Mutating an antibody against a Zhongshania DUF2505 protein

The target is a DUF2505 domain-containing protein from Zhongshania: MNFVEEHIFDAPLEAVERMYFDTAFCPRKYEELGLENIKVVGSSDDPEQYFVDCSFVMEPSLPLPGFIKKFLPGGEKISVRQIDRWNTKTRKGELEIQLQGLEKVHIRSVMTLKAHERGAVNVMQWTVECKIPLIGNKLADFLGKDIRSKAANDHAASLKILQDYL

The starting antibody Fv, numbered sequentially along each chain: VH: QVQLVQSGAEVKKPGASVKVSCKGSGYTFKKQAIHWVRQAPGQRLEWIGEIVASSGNTKYNQKFKGRVTLTVDISASTAYMELSSLRSEDTAVYYCARSPFLTLSGLGFDIWGQGTLVTVSS VL: DVVMTQSPLSLPVTPGEPASISCRSSQSLVDSIGINLLNWYLQKPGQSPQLLIYGASNRASGVPDRFSGSGSGTDFTLKISRVEAEDVGVYYCMQNKWDPPTFGQGTKVEIK

In silico complex, binder last:
């Protein structure tokens, strides 16, 4: 499953850059979203090797099917690891989301932060894959819908945090 | 080569208990749920319960709650069903079956044991 | 418990002719990712059940293409396009969405 999200900011690109390229941004955003057990596993502010690696616990917006859920260690809640990487010179990045217990699921987004007529935009090209015939496409579609259902809240959290960088 | 092999037939008196074993081979036992299903003479199949091999977590049909115990020995690749306080109406063939995680056939029970006849009579 | 109702309960067939078995569920079997958790099993004489169809319409490994499943929600059908002598036995539908999983009464298919 592939889809695009555009997160538009009514703010100068330089301010949005300061926010995205601050290693405190991702954990602050996760706190604003109400995610549980947020931990910074590691980070680097090296311009060519920038990354923030966090773990947290979340519930999907929609319930997982019982035939999947019974094998997951947390029951209703999923342990997640999210790694955001940027080249801060080119303003190109990639994030990866890993779901504990669902190792055959691959979630990635390629990100481009650039100027926009309203100020700035992060263009996020999402890929959700699971290469299990029949089940995999439906699970990828379910997870992709879950990501899209949360995109507005994710953007709103970023807008709140951006106020500290203006 | 994937198979489930059950222990042999049993004859029991009312009030006794029975323990049926189900040994798996030819696959990774940890990534399975093992189900138990019985069939009384001339009756439909009836689900008894399941055990998730990796965690030991169980779920029981309420009809059997308090009388059935499911266990697993991962090192032996063997699941067990123990049914207590036996009655004549518990006379049936008892099957184990598996549902593997995230496979095409894991939506159903893709491999069944050969069945174990348990006869309860005075 | 979810009630699974099969029709007919007895189905005498002539070899080479089609057969059709109906299964109704007292509740919808569609899960949160859009899969119908309805399975079909065949129990040949003297044997344990074997999986024929999973997810309402998908053939299990080694099942001939003369077997097909269809339906959604509460109404499901198993079809055999040309019955062969080896197809005799009792056919069961089973739902695996609701606890406890439940089976239909069975449909005995036999050669007349």
């Amino acid at each position: 499953m592939n889809f695009v999200e555009e997160h538009i900011f009514d703010a100068p690109l330089e301010a949005v850059e300061r926010m995205y390229f601050d290693t405190a941004f991702c954990p602050r955003k996760y706190e604003e979203l109400g995610l549980e057990n947020i931990k910074v596993v590691g980070s680097s502010d090296d311009p060519e090797q920038y990354f923030v690696d966090c773990s947290f616990v979340m519930e999907p917006s929609l319930p997982l099917p019982g035939f999947i859920k019974k094998f997951l260690p947390g029951g209703e809640k999923i342990s997640v690891r999210q790694i955001d990487r940027w080249n801060t010179k080119t303003r190109k990045g990639e994030l990866e989301i890993q779901l504990q217990g669902l190792e055959k699921v691959h979630i990635r987004s390629v990100m481009t932060l650039k100027a926009h007529e309203r100020g700035a935009v992060n263009v996020m090209q999402w890929t959700v894959e699971c290469k299990i015939p029949l089940i995999g496409n439906k699970l990828a579609d379910f997870l992709g819908k879950d990501i899209r259902s949360k995109a507005a809240n994710d953007h709103a959290a970023s807008l709140k945090i951006l106020q500290d960088y203006l | 080569q994937v198979q489930l092999v059950q222990s042999g037939a049993e004859v029991k008196k009312p009030g006794a208990s029975v323990k049926v074993s189900c040994k798996g081979s030819g696959y990774t036992f940890k990534k399975q749920a093992i189900h138990w299903v019985r069939q009384a003479p001339g009756q439909r199949l009836e689900w008894i319960g399941e055990i998730v091999a990796s965690s030991g977590n169980t779920k029981y049909n309420q009809k059997f709650k308090g009388r059935v115990t499911l266990t697993v020995d991962i090192s032996a690749s063997t699941a067990y069903m123990e049914l207590s306080s036996l009655r004549s109406e518990d006379t049936a063939v008892y099957y184990c079956a598996r549902s593997p995680f995230l496979t095409l056939s894991g939506l159903g029970f893709d491999i069944w044991g050969q069945g174990t006849l348990v006869t309860v009579s005075s | 418990d979810v009630v699974m109702t099969q029709s007919p309960l007895s189905l005498p067939v002539t070899p080479g002719e089609p057969a059709s078995i109906s299964c109704r569920s007292s509740q919808s079997l569609v899960d949160s990712i859009g899969i119908n958790l309805l399975n079909w099993y065949l129990q040949k004489p003297g044997q344990s059940p074997q999986l024929l169809i999973y997810g309402a319409s998908n053939r299990a490994s080694g099942v001939p293409d003369r077997f097909s499943g269809s339906g959604s929600g509460t109404d499901f059908t198993l079809k055999i396009s040309r019955v062969e002598a080896e197809d005799v036995g009792v056919y069961y539908c089973m739902q695996n969405k609701w606890d406890p999983p439940t089976f239909g009464q069975g449909t005995k298919v036999e050669i007349k």

All structures and mutation effects here are inferred from computer predictions, not measured.

1. Heavy Leu102 rests against target Ile68 and Ile132, and light Ile33 against target Pro65, Lys138 and Phe142. Could you tell me whether heavy L102I/light I33L is likely to hurt the interaction? Prediction: Yes, it likely hurts a great deal. No reliable bound arrangement emerges, and the starting design remains the current lead. Both mutations preserve size and hydrophobicity, so branching may matter at one site or both.

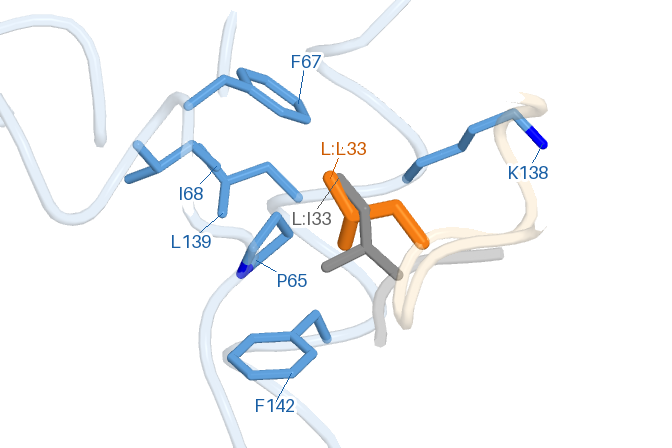
Light I33L near target Pro65, Lys138 and Phe142, with the old side chain gray, the new one orange and target residues blue. The close-ups each come from a single predicted structure, whose polar contacts are dashed; the text goes by what most predictions agree on, which may be fewer bonds.

2. Heavy Ala33 and Phe101 both touch target Phe71, and the latter also meets target Ile68. Does heavy A33W/F101N leave predicted affinity intact? Prediction: No, it drops sharply. The antibody cannot be placed with confidence. Tryptophan may crowd the site, or asparagine may be too polar for this hydrophobic patch.

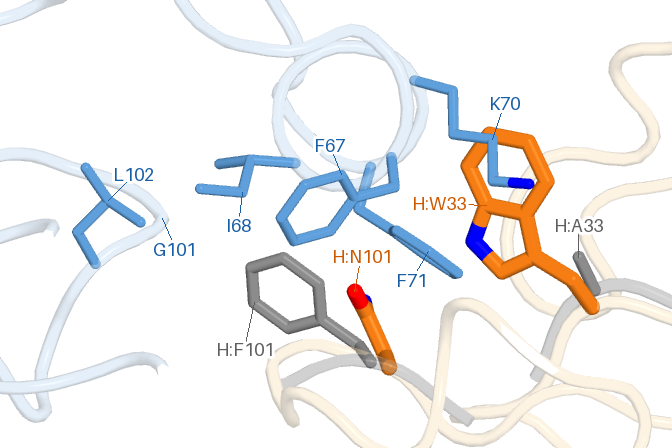
Heavy A33W/F101N, overlaid on the earlier pose, near target Ile68 and Phe71.

3. Suppose light I33V/N58D were present, changing the isoleucine on target Pro65, Lys138 and Phe142 and the asparagine on target Leu134. Would this be a poorer binder? Prediction: Yes, a far poorer one. Its position is uncertain, so a shorter hydrophobic reach and a charge beside leucine are only possible explanations.

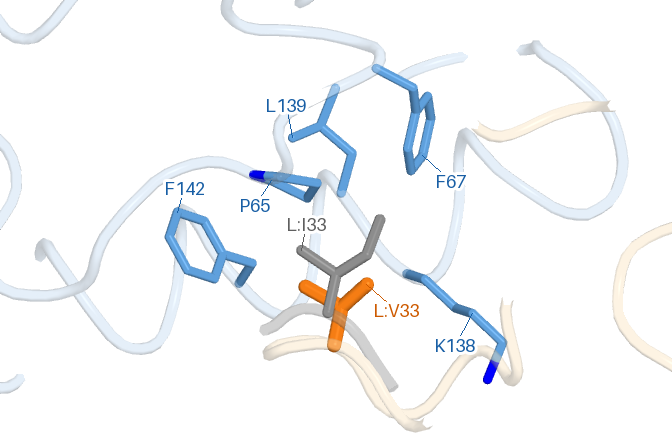
Light I33V, overlaid on the earlier pose, near target Pro65 and Phe142.

4. Heavy Phe101 covers target Ile68 and Phe71, while light Ile33 meets target Pro65, Lys138 and Phe142. Is heavy F101V/light I33F likely to hurt the interaction? Prediction: Yes, severely. No dependable complex results. One site loses an aromatic ring and the other gains one, and either change could spoil the fit.

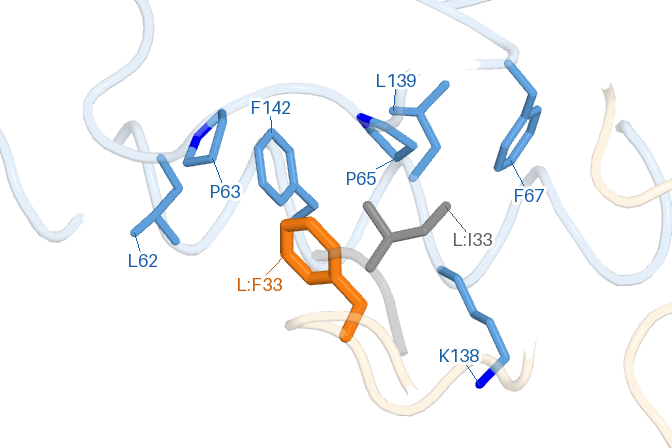
Light I33F, overlaid on the earlier pose, near target Pro63, Pro65 and Phe142.

5. Heavy L102A/light I33M alters the leucine on target Ile68 and Ile132 and the isoleucine on target Pro65, Lys138 and Phe142. Is predicted affinity intact? Prediction: No, it falls steeply. The new contacts cannot be trusted, but alanine is plausibly too short to span the two target isoleucines.

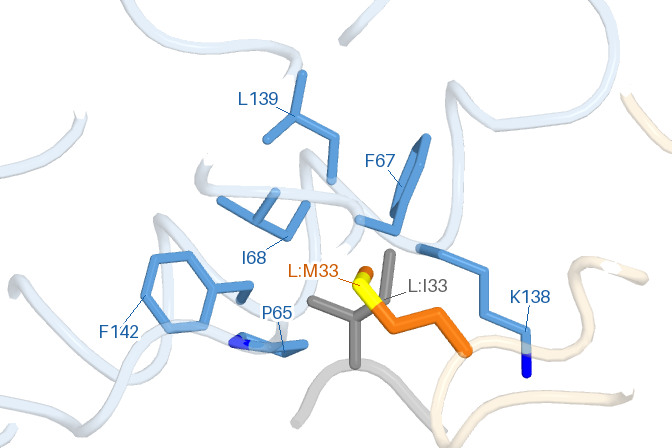
Light I33M near target Pro65, Lys138 and Phe142.

6. Heavy Thr103 grazes target Ile135, and heavy Leu107 lies against target Phe67 and Ile135. Suppose heavy T103F/L107Y were present: would binding be poorer? Prediction: Yes, much poorer. The antibody finds no convincing placement, perhaps because one or both rings need more room than this surface offers.

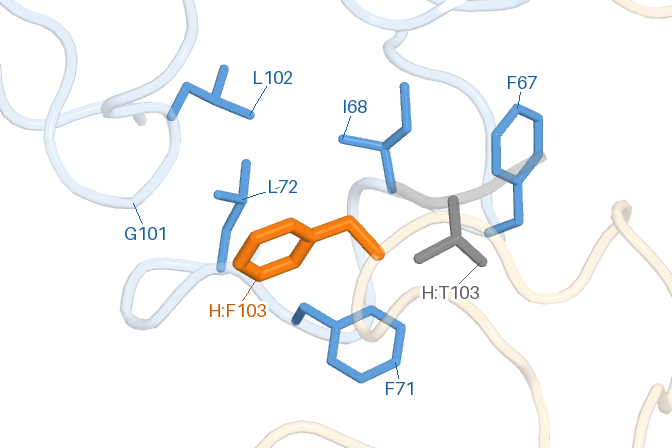
Heavy T103F, overlaid on the earlier pose, near target Phe67, Ile68 and Phe71.

7. Heavy Ser99 only brushes target Lys70 and Phe71, while heavy Leu104 sits on target Pro133 and Leu134. Could you say whether heavy S99E/L104P is likely to hurt the interaction? Prediction: No, it should help greatly, and this becomes the current lead. Heavy Glu99 forms a salt bridge with target Lys70. Heavy Pro104 lightly touches target Lys104, Ile132 and Pro133, and heavy Leu102 gains a backbone hydrogen bond to target Lys104. Charge pairing and a stiffer CDR-H3 loop may both contribute, though this step cannot separate them.

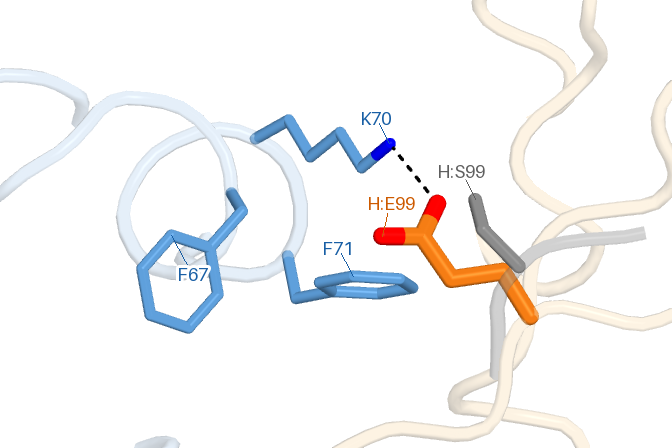
Heavy S99E near target Phe67, Lys70 and Phe71.

8. In the current lead, heavy Val52 contacts target Lys70 and Phe71, and light Ile35 contacts target Leu134, Ile135 and Lys138. Does heavy V52W/light I35H preserve predicted affinity? Prediction: No, it drops a long way. The binding geometry is unresolved. Tryptophan may be too bulky, or histidine too polar, to replace a compact hydrophobic residue.

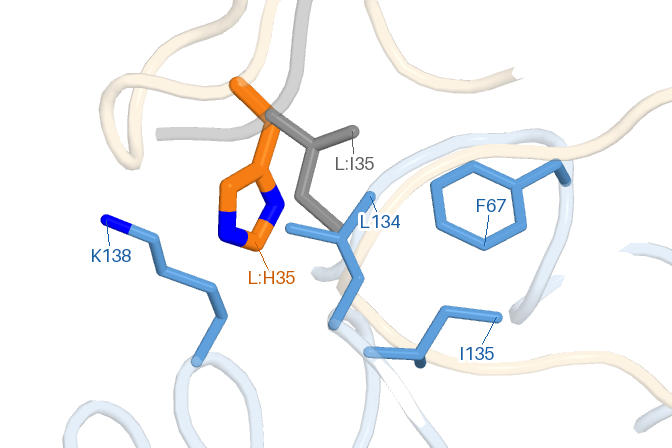
Light I35H, overlaid on the earlier pose, near target Leu134, Ile135 and Lys138.

9. Heavy Ala33 touches target Phe71, and light Asp31 touches target Pro65. With heavy A33R/light D31S, would we have a poorer binder? Prediction: Yes, a much poorer one, with no trustworthy placement. Like step 2, this suggests limited room at heavy position 33, although an accompanying mutation clouds both cases.

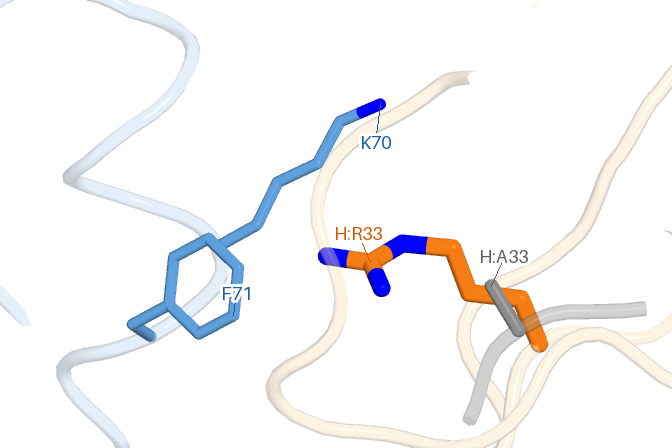
Heavy A33R near target Lys70 and Phe71.

10. Heavy Phe101 now lies against target Ile68, Phe71 and Leu102, while heavy Thr103 skims target Lys104, Ile132 and Pro133. Would you expect heavy F101V/T103D to hurt the interaction? Prediction: Yes, it likely does. The valine keeps only target Phe71, and the aspartate just reaches target Ile135. Lost hydrophobic coverage is a reasonable explanation, but an unpaired charge may also cost something.

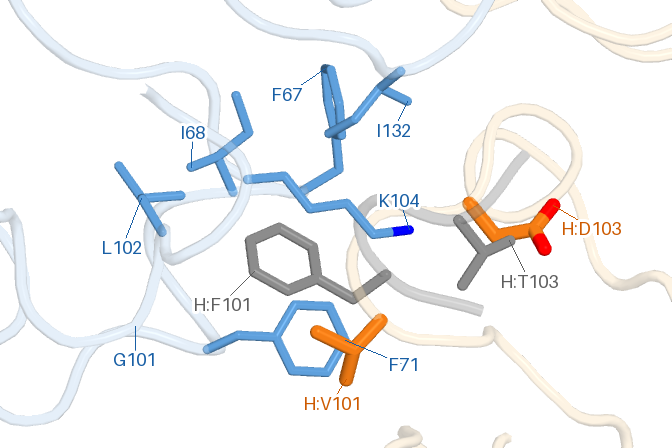
Heavy F101V/T103D near target Ile68, Phe71, Leu102 and Lys104.

11. Heavy Glu99 pairs with target Lys70, and light Ile33 nestles among target Pro65, Lys138 and Phe142. Does predicted affinity survive heavy E99Y/light I33W? Prediction: No, it plunges. There is no reliable complex to inspect, but tyrosine cannot supply the salt bridge, and tryptophan may overfill its site.

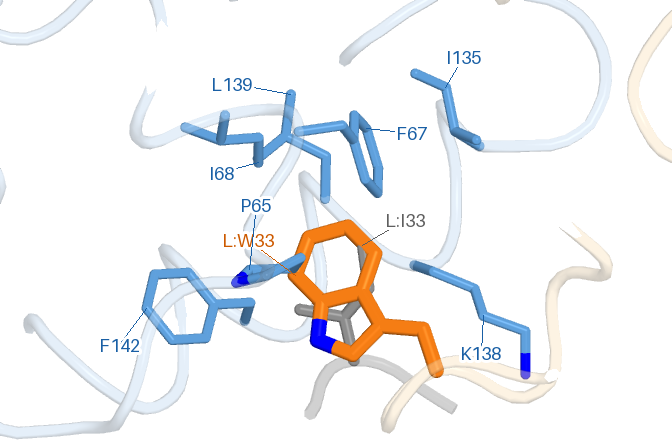
Light I33W near target Pro65, Lys138 and Phe142.

12. Suppose heavy F101T/light I33S replaced the ring on target Ile68, Phe71 and Leu102 and the isoleucine on target Pro65, Lys138 and Phe142. Would binding be poorer? Prediction: Yes, far poorer. No clear binding mode appears. Small polar side chains probably cover these largely hydrophobic patches badly.

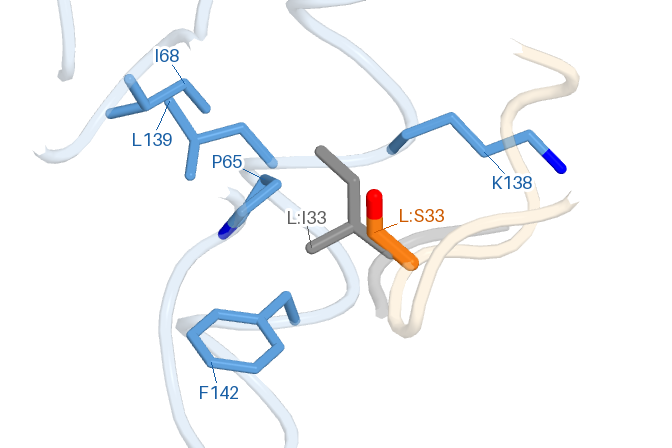
Light I33S, overlaid on the earlier pose, near target Pro65 and Phe142.

13. Neither heavy Lys30 nor heavy Pro100 touches the target consistently. Could you tell me whether heavy K30T/P100L is likely to hurt the interaction? Prediction: No, it should help, and both mutations join the current lead. The new residues make no lasting contact either. Elsewhere, heavy Leu102 settles onto target Ile68 but loses its backbone hydrogen bond to target Lys104, and heavy Pro104 closes onto target Pro133. The loop may be shifting, though the contacts do not clearly explain the gain.

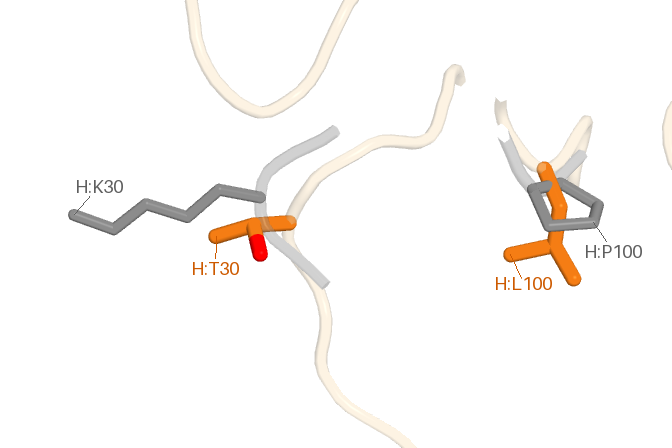
Heavy K30T/P100L, with no target residue near enough to draw.

14. Heavy Val52 leans on target Phe71, and heavy Leu107 on target Phe67 and Ile135. Does heavy V52D/L107F leave predicted affinity intact? Prediction: No, it drops heavily, and the antibody's placement becomes uncertain. Burying a carboxylate against phenylalanine could be costly, and a ring at heavy position 107 may fit poorly, consistent with step 6.

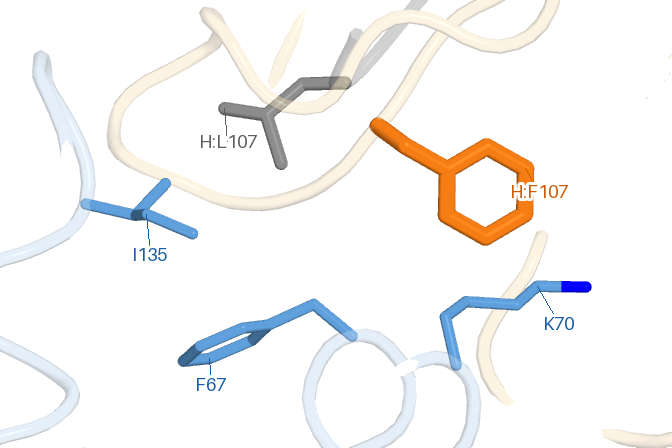
Heavy L107F near target Phe67, Lys70 and Ile135.

15. Heavy Glu50 lies against target Lys70 in a salt bridge, while light Ile33 contacts target Pro65, Lys138, Leu139 and Phe142. Suppose heavy E50L/light I33M were present: would this be a poorer binder? Prediction: No, about as good as before, so the current lead stays. The leucine only grazes target Lys70. The methionine keeps the old contacts and adds target Ile68, while light Ile35 gains target Phe67. Either this salt bridge is dispensable or the extra packing offsets its loss.

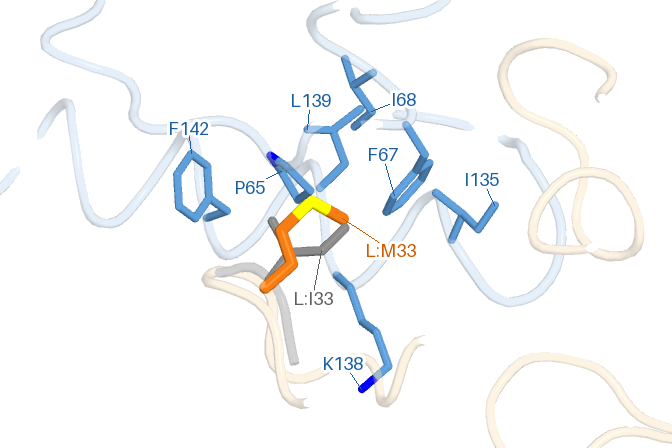
Light I33M near target Pro65, Ile68, Leu139 and Phe142.

16. Heavy Glu99 bridges to target Lys70 and rests on target Phe71, and light Ile33 again meets target Pro65, Lys138, Leu139 and Phe142. Is heavy E99T/light I33M likely to hurt the interaction? Prediction: Yes, badly. The threonine scarcely reaches either of the glutamate's partners, while the methionine makes the same contacts as in step 15. That comparison points to losing heavy Glu99 as the likely cause.

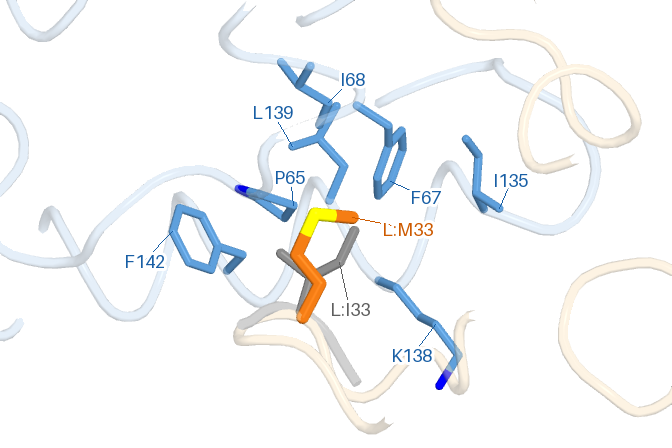
Light I33M near target Pro65, Ile68, Lys138 and Phe142.

17. Heavy His35 brushes target Lys70, and light Gly34 brushes target Lys138. Does heavy H35D/light G34E leave predicted affinity intact? Prediction: Yes, it is about unchanged, and the current lead is kept. The aspartate makes no consistent contact, light Glu34 gains a backbone hydrogen bond to target Lys138, and heavy Glu99 slips off target Phe71. Neither new acid forms a salt bridge, which may explain the lack of benefit.

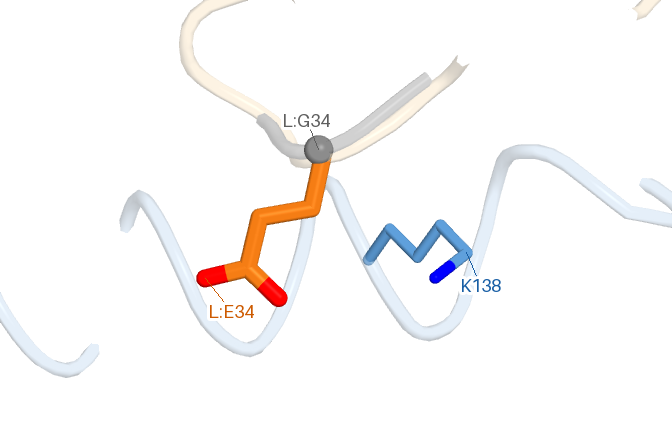
Light G34E near target Lys138.

The best design overall carries heavy K30T/S99E/P100L/L104P with an unchanged light chain: VH: QVQLVQSGAEVKKPGASVKVSCKGSGYTFTKQAIHWVRQAPGQRLEWIGEIVASSGNTKYNQKFKGRVTLTVDISASTAYMELSSLRSEDTAVYYCARELFLTPSGLGFDIWGQGTLVTVSS VL: DVVMTQSPLSLPVTPGEPASISCRSSQSLVDSIGINLLNWYLQKPGQSPQLLIYGASNRASGVPDRFSGSGSGTDFTLKISRVEAEDVGVYYCMQNKWDPPTFGQGTKVEIK

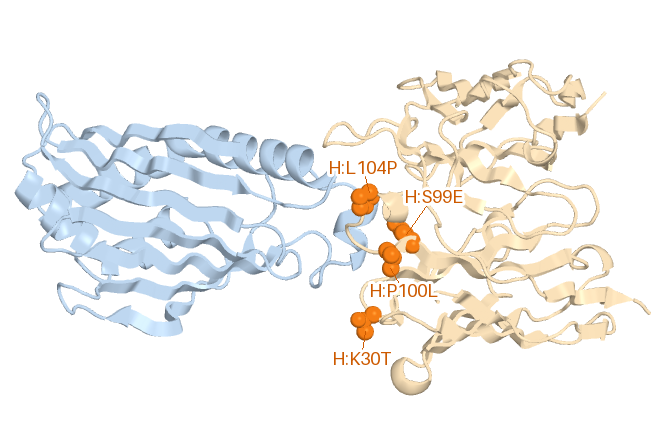
The final complex, with the target pale blue, the binder pale orange and the mutated side chains as orange spheres.

What, then, does this target want? The final design is predicted to bind far better than the start, although its modelled interface is only moderately confident. The predictions favor glutamate at heavy position 99, where it reaches target Lys70. Heavy Glu50 shares that lysine but appears more replaceable, and heavy Lys31 pairs with target Glu103.

Around these charges, they favor closely fitted hydrophobic side chains. Small heavy Ala33 and Val52 and aromatic heavy Phe101 surround target Phe71. Heavy Leu102 spans target Ile68 and Ile132, and heavy Leu107 spans target Phe67 and Ile135. Heavy Pro104, on target Pro133, is worth keeping along with heavy Thr30 and Leu100, though none is tested alone. On the light chain, isoleucine or perhaps methionine at position 33 suits target Pro65 and Phe142, while light Ile35 covers target Ile135 and Lys138.

The predictions argue against removing heavy Glu99, and show no gain from merely placing acids near lysines. With the caution that every mutation comes in a pair, they also disfavor bulk at heavy positions 33, 52 and 107, and smaller or polar replacements for the hydrophobic contacts.